Scientist: The target is the HTH-type transcriptional regulator MT1864/Rv1816-like C-terminal domain-containing protein from Streptomyces.

Target sequence: MPGDAIAEAYRKWALDHPGRYAESVRAPRPENDEYQAVTYEAVQILFDAVAGFGLTDERAIDAVRAVRTVIHGFVGLENDDAFHVERDPADSYRFVVDTLINGMRAEAAIGGPDTAPLHVRERA

Starting minibinder: MSEKEYKKIRKRAAKVIERLIKLVEKDIEKADEDDGEKKEELEPLLRILRALLRYIEENGGSYSIDFILKAAQFVMDIVQAVLDIIQ

Predicted complex (target, then binder):
Amino acid sequence: MPGDAIAEAYRKWALDHPGRYAESVRAPRPENDEYQAVTYEAVQILFDAVAGFGLTDERAIDAVRAVRTVIHGFVGLENDDAFHVERDPADSYRFVVDTLINGMRAEAAIGGPDTAPLHVRERA
Amino acid sequence: MSEKEYKKIRKRAAKVIERLIKLVEKDIEKADEDDGEKKEELEPLLRILRALLRYIEENGGSYSIDFILKAAQFVMDIVQAVLDIIQ
């Protein structure tokens, strides 16, 4: 699974460079205009991708935040040595990311743009 | 989303990654003259970016929008890491 191999390489980099990773998560916005343009385009790609699921408006914001929270949260906990139970954290990382993606697909299917909203039921 | 819309987003992601690769390559070249330790710190990030680009270009029919989400987030994180290194 090539996508998993790339995610693992990034996670390994973050674990091997905890000071750099921690600073990059907390750093203020980039000062370099060229790097800042890359960041803005990547954010737009995230929004376009979740919109492709049918997650728009507030749901798109929540979906993008969920992706960022899951990735940063897992790596942050691992860097803080929070995982002591016998289970390879790499397996848990894959589980967490896959579960989020499947959850977003399911959420979009329930409230997709092609689904007519339910009307409030009338009282008897 | 249509297959055409997925392909468009994929092409945008590849272009963003290519742009970031070129920026990091320029900063590695500058560090090669001034600071070899910055070069050593930037090279692993460049390898990750090249791997992302290769997989997007070679596996276009075999990956889904969820891979694009991961790749875009990694691009954002890598930009922050690069800026921290070159400051």

Colleague: All structures and binding effects here are computed predictions, untested by experiment.

Scientist: Does changing the binder's Gln73 to Met give the target a stronger partner than the starting design, our reference?

Colleague: No, a predicted equivalent, so the reference stays. From the binder's third helix, both side chains rest against target Val67 and Ile71. Met loses the contact with target Arg68, and binder Leu69 leaves target Leu46, so the greasier side chain finds no new partner.

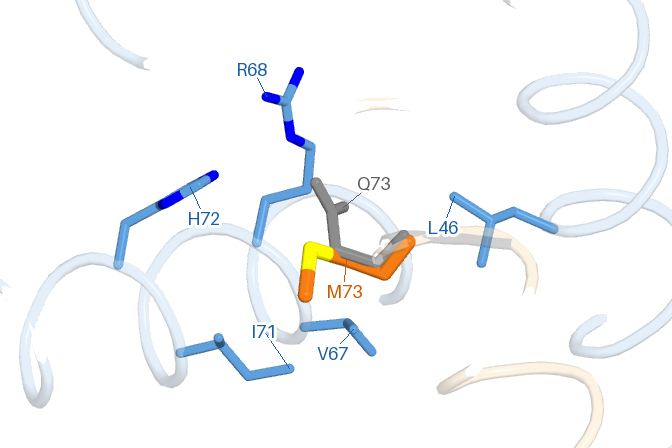
Gln73 to Met near target Val67, Arg68 and Ile71, with the old side chain gray, the new one orange and target residues blue. Here and below, any dashes link polar atoms that lie close in one sampled model; a bond that most other predictions lack is treated as absent in the text.

Scientist: Which way does binding move with Asp27 to Met, Phe74 to Met and Ile85 to Gln?

Colleague: Sharply downward in the prediction, with no reliable placement of the binder. In the reference, Asp27 hydrogen-bonds to target Tyr35, Ile85 leans on target Arg20, and Phe74 sits among target Ile6, Ala7, Tyr10 and Ile71. Losing that ring could be costly, but the three effects can't be separated.

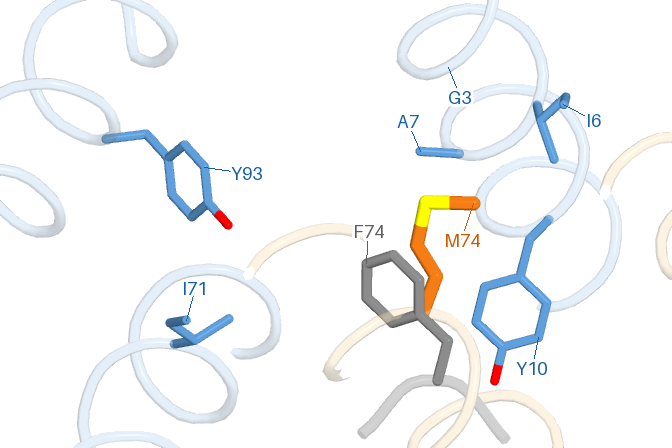
Phe74 to Met, with target Ile6, Ala7, Tyr10 and Ile71.

Scientist: How would Arg12 to His, Arg19 to Ile and Ile65 to Phe change the interaction?

Colleague: They would greatly weaken it, the model suggests, and the pose becomes uncertain. Arg12, in the first helix, forms salt bridges with target Glu41 and Asp48, which shorter, mostly neutral His is unlikely to replace. Arg19's contact with target Val38, and Ile65's with target Ala49 and Phe53, may suffer too.

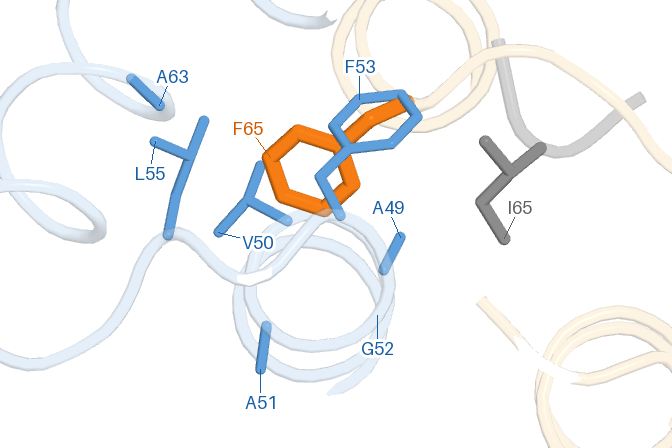
Ile65 to Phe, overlaid on the earlier design's pose, near target Ala49 and Phe53.

Scientist: Any binding benefit from Gln73 to Val, Asp77 to Asn and Leu83 to Asn?

Colleague: Yes, a predicted benefit, and this becomes the reference. Val73 lies against target Leu46 and Ile71, a good chemical match. Asn77 keeps the hydrogen bond to target Tyr10 without burying a charge, though the one to target His72 goes. Asn83 retains target Pro30 but gives up Asn32 and Tyr35. No single change can take the credit.

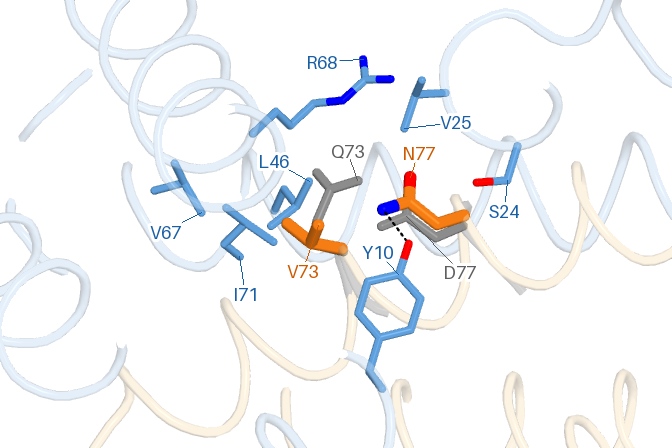
Gln73 to Val and Asp77 to Asn, with target Tyr10, Leu46 and Ile71.

Scientist: How would binding shift if the binder took on Leu20 to Lys, Gln80 to Glu and Asn83 to Gly?

Colleague: It would likely weaken severely, and no dependable pose is predicted. Leu20 covers target Tyr35 and Val38, an awkward place for a charge. Gln80 touches target Ser24, next to acidic Glu23, which might repel Glu. Gly83 has no side chain for target Pro30 and may loosen the helix.

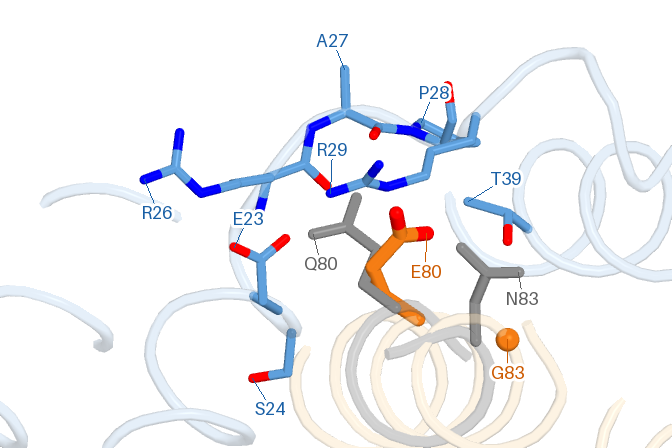
Gln80 to Glu and Asn83 to Gly, near target Glu23, Ser24 and Pro28.

Scientist: Tell me what Asp66 to Ala does to affinity.

Colleague: It raises the predicted affinity, and we carry it forward. Asp66 once paired with target Arg105, but in the reference that salt bridge is gone and it sits near target Asp98, negative beside negative. Ala only grazes target Val97 and Ile101, so the gain probably comes from removing repulsion.

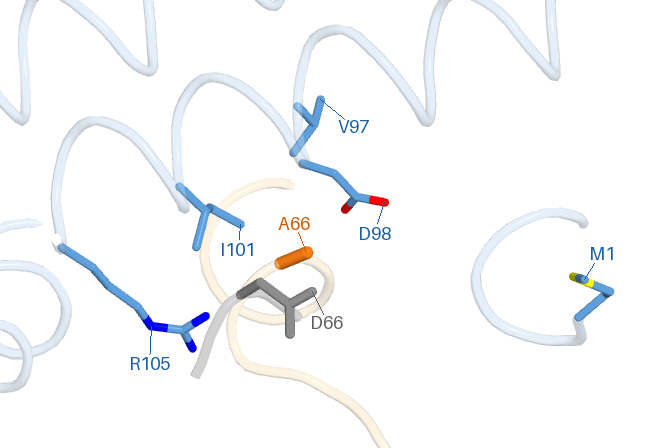
Asp66 to Ala, with target Val97, Asp98, Ile101 and Arg105.

Scientist: Do Leu23 to Ala, Leu45 to Met and Val82 to Thr make a stronger partner?

Colleague: No, a weaker one, by prediction. Ala23 still touches target Tyr35 but loses the backbone hydrogen bond to it and the contact with target Glu34. Met45 stays on target Trp13, and Thr82 brings a polar group against Tyr35. Poorer cover of that ring may outweigh a new salt bridge from binder Arg19 to target Glu34.

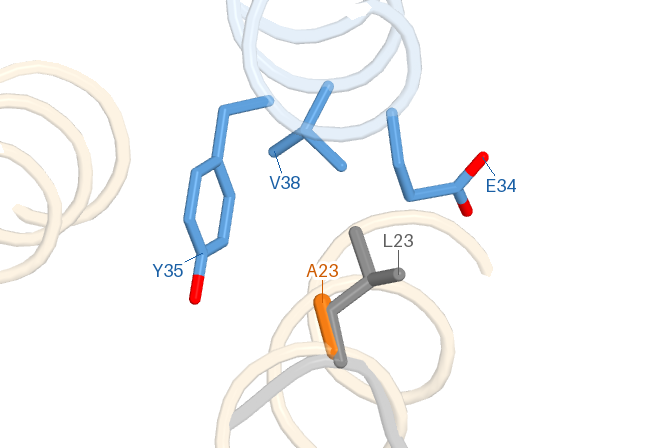
Leu23 to Ala, beside target Glu34, Tyr35 and Val38.

Scientist: For Val24 to Leu, what is the direction of any change?

Colleague: No directional change is predicted, so we keep Val. Either side chain only brushes target Tyr35, and the extra carbon adds no real contact.

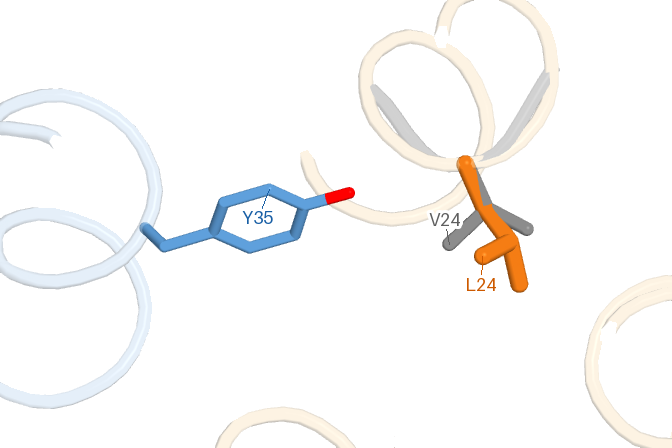
Val24 to Leu, near target Tyr35.

Scientist: How would Ala13 to Tyr change the interaction?

Colleague: It is expected to weaken it. Ala13, in the first helix, hardly reaches target Ile45, while Tyr packs against it. The contacts don't explain the loss, though a large ring might crowd its neighbors.

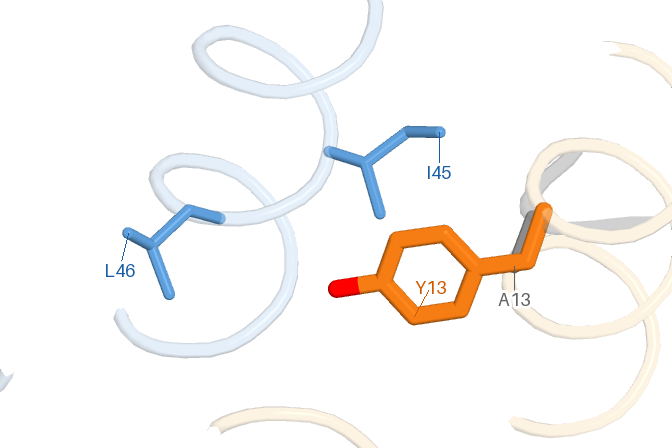
Ala13 to Tyr, with target Ile45 and Leu46.

Scientist: Any benefit from Pro44 to Met, Lys70 to Leu and Val75 to Ile?

Colleague: None. Together they are a predicted liability. Met44 gains packing on target Trp13 and His17, and Ile75 stays on target Ala42. But Leu70 trades a salt bridge to target Asp4 and contact with Val97 for target Ile71, which binder Val73 then leaves. The lost charge pair is one plausible cause.

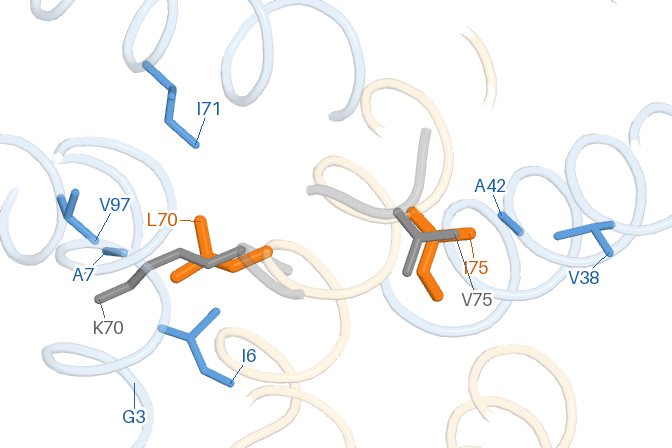
Lys70 to Leu and Val75 to Ile, with target Ala42, Ile71 and Val97.

Scientist: How would binding shift with Ala51 to Gly?

Colleague: It would probably not shift, according to the model, and Ala stays. Both residues just skim target Ile6 from the second helix, so the methyl group seems to contribute little.

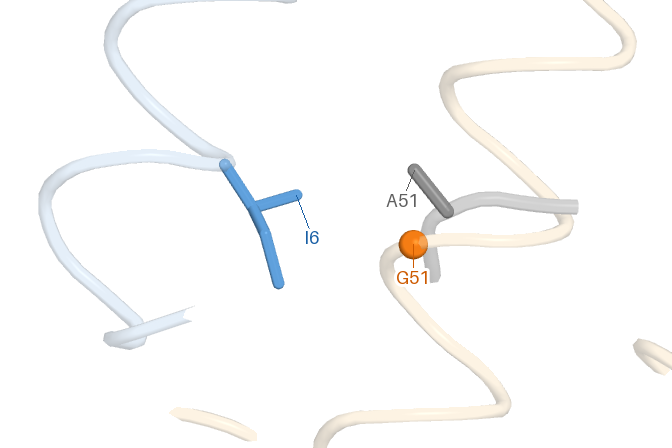
Ala51 to Gly, near target Ile6.

Scientist: What do Arg19 to Gln, Ile48 to Trp and Met76 to Asp do to affinity?

Colleague: They leave the predicted affinity about unchanged, so the reference holds. Trp48 moves from target Trp13 onto Ile6, Ala9 and Tyr10, hydrogen-bonding to the Ile6 backbone. Asp76 forms a salt bridge with target Arg68 but abandons Val43, and Gln19 nearly loses target Val38. Gains and losses may cancel.

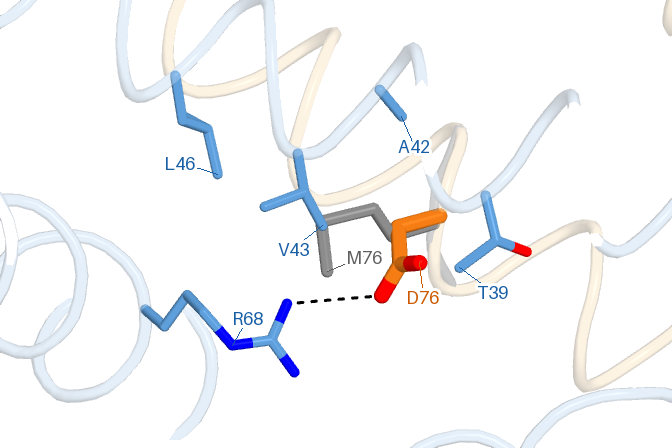
Met76 to Asp, with target Ala42, Val43 and Arg68.

Scientist: Do Ile48 to Leu, Val79 to Phe and Ile85 to Tyr give a stronger partner?

Colleague: No, a far weaker one is predicted, without a trustworthy pose. In the reference, Ile48 meets target Trp13, Ile85 meets target Arg20, and Val79 fits against target Tyr35 and Val38. The new rings may be too bulky, though that is only an inference.

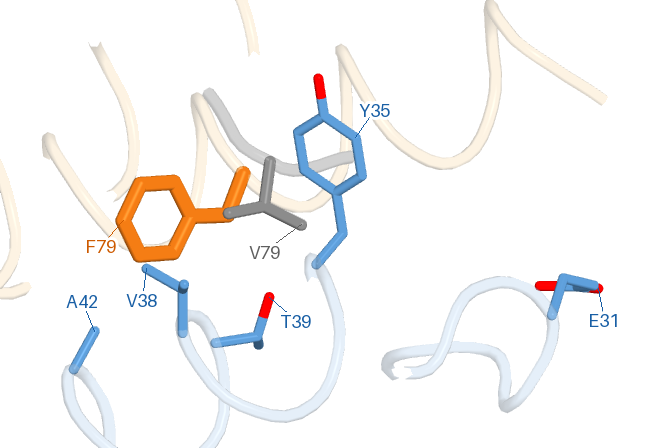
Val79 to Phe, among target Tyr35, Val38, Thr39 and Ala42.

Scientist: Which direction does binding take with Met1 to Gly, Leu23 to Lys and Ala72 to Ile?

Colleague: Upward: predicted binding improves, making this the reference. Ala72 touched only target Leu46, whereas Ile spans Ala42, Ile45 and Leu46, apparently filling a hydrophobic patch. Lys23 keeps packing on target Glu34 and Tyr35 and offers a complementary charge, though no salt bridge appears and the backbone hydrogen bond goes. Gly1 gives up target Ala49 and Gly52. The gain belongs to the set.

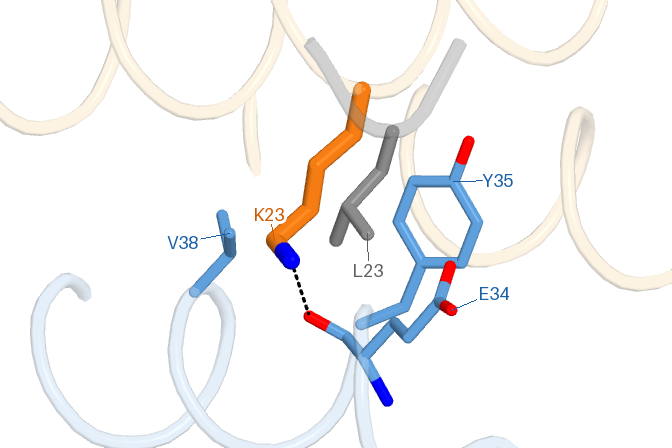
Leu23 to Lys, beside target Glu34, Tyr35 and Val38.

Scientist: How would Ala14 to Ile, Gln80 to Lys and Asn83 to Ile change the interaction?

Colleague: They would weaken it considerably in the model. Lys80 loses Gln's hydrogen bond to the backbone of target Arg26 and puts a positive charge near target Arg68, a likely penalty. Ile83 adds packing on target Pro30 and Tyr35, without rescuing the design. Position 14 has no steady target contact either way.

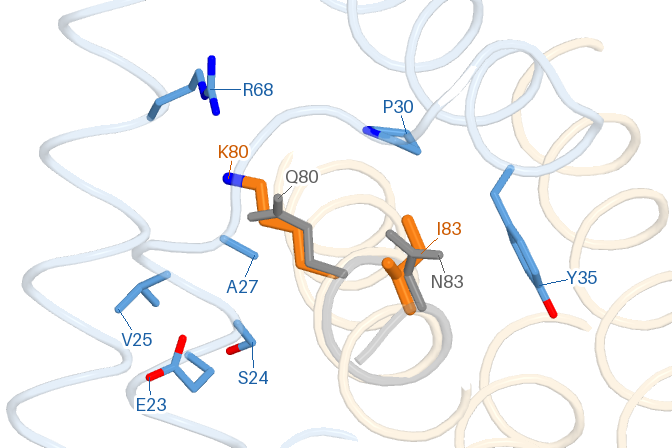
Gln80 to Lys and Asn83 to Ile, with target Ser24, Pro30, Tyr35 and Arg68.

Scientist: Any benefit from Gln87 to Asn?

Colleague: No benefit and no harm are predicted, so Gln stays. This is the binder's tail, where Gln has no lasting partner and Asn only grazes target Arg29. Contacts shift elsewhere with no apparent net effect.

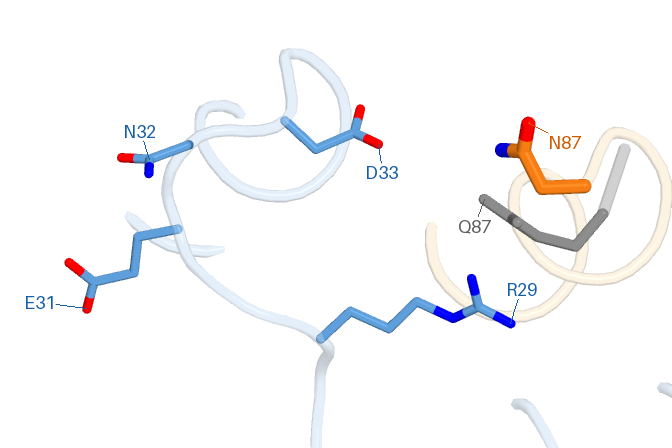
Gln87 to Asn, near target Arg29, Glu31 and Asn32.

Scientist: How would binding shift with Ile72 to Ala, Ile86 to Leu and Gln87 to Asn?

Colleague: It would likely weaken a great deal, in the prediction. Ala72 keeps target Ile45 and Leu46 but no longer reaches Ala42. Leu86 still touches target Tyr35, and Asn87, neutral on its own, has no steady contact. That points to the smaller side chain at 72, although Leu86 can't be excluded.

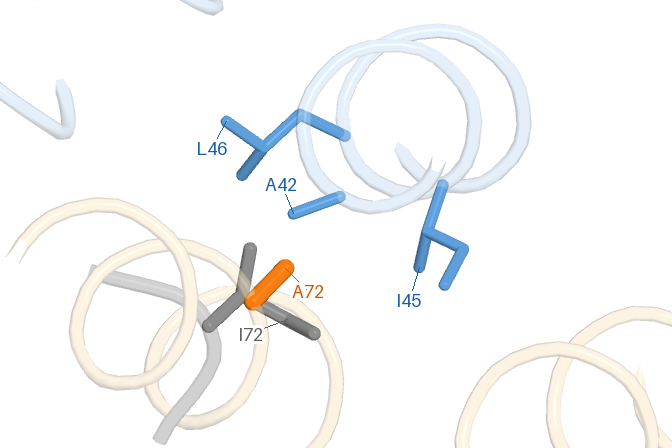
Ile72 to Ala, with target Ala42, Ile45 and Leu46.

Scientist: Which design comes out best, and what does this target want?

Colleague: The best combines Met1 to Gly, Leu23 to Lys, Asp66 to Ala, Ala72 to Ile, Gln73 to Val, Asp77 to Asn and Leu83 to Asn. It is predicted to bind far better than the start, with a confidently modeled interface.

Final sequence: GSEKEYKKIRKRAAKVIERLIKKVEKDIEKADEDDGEKKEELEPLLRILRALLRYIEENGGSYSIAFILKAIVFVMNIVQAVNDIIQ

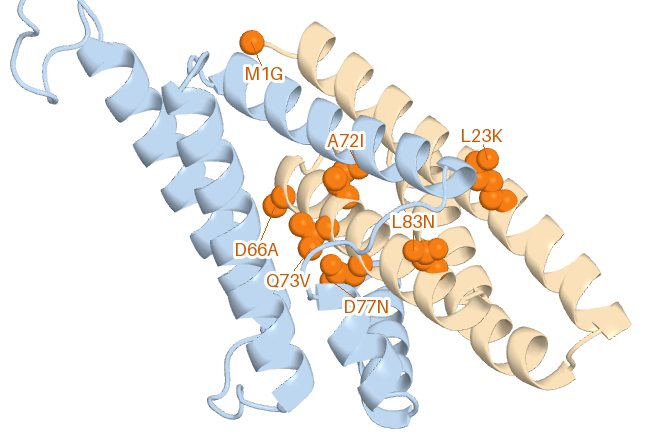
The final complex, with the target pale blue, the binder pale orange and side chains differing from the start as orange spheres.

Colleague: The predictions favor a fitted hydrophobic face on the binder's third helix: Ile72 on target Ala42, Ile45 and Leu46, Val73 on target Ile71, and Phe74 against target Ile6 and Tyr10. Binder Leu20, Val79 and Val82 cover target Tyr35, helped by a long side chain at 23.

Around that core, they favor keeping specific polar partners. Binder Arg12 pairs with target Glu41 and Asp48, and binder Lys70 now pairs with target Glu78. Asp27 hydrogen-bonds to target Tyr35, Asn77 to target Tyr10, and Gln80 to the target's Arg26 backbone.

The best-isolated lessons are to avoid an acid at binder position 66, near target Asp98, and a bulky ring at 13. Charges at 20 or 80, rings at 79 or 85, and a return to Ala at 72 also look unfavorable, though each came with other changes. The conservative swaps at peripheral positions 24, 51 and 87 make little predicted difference.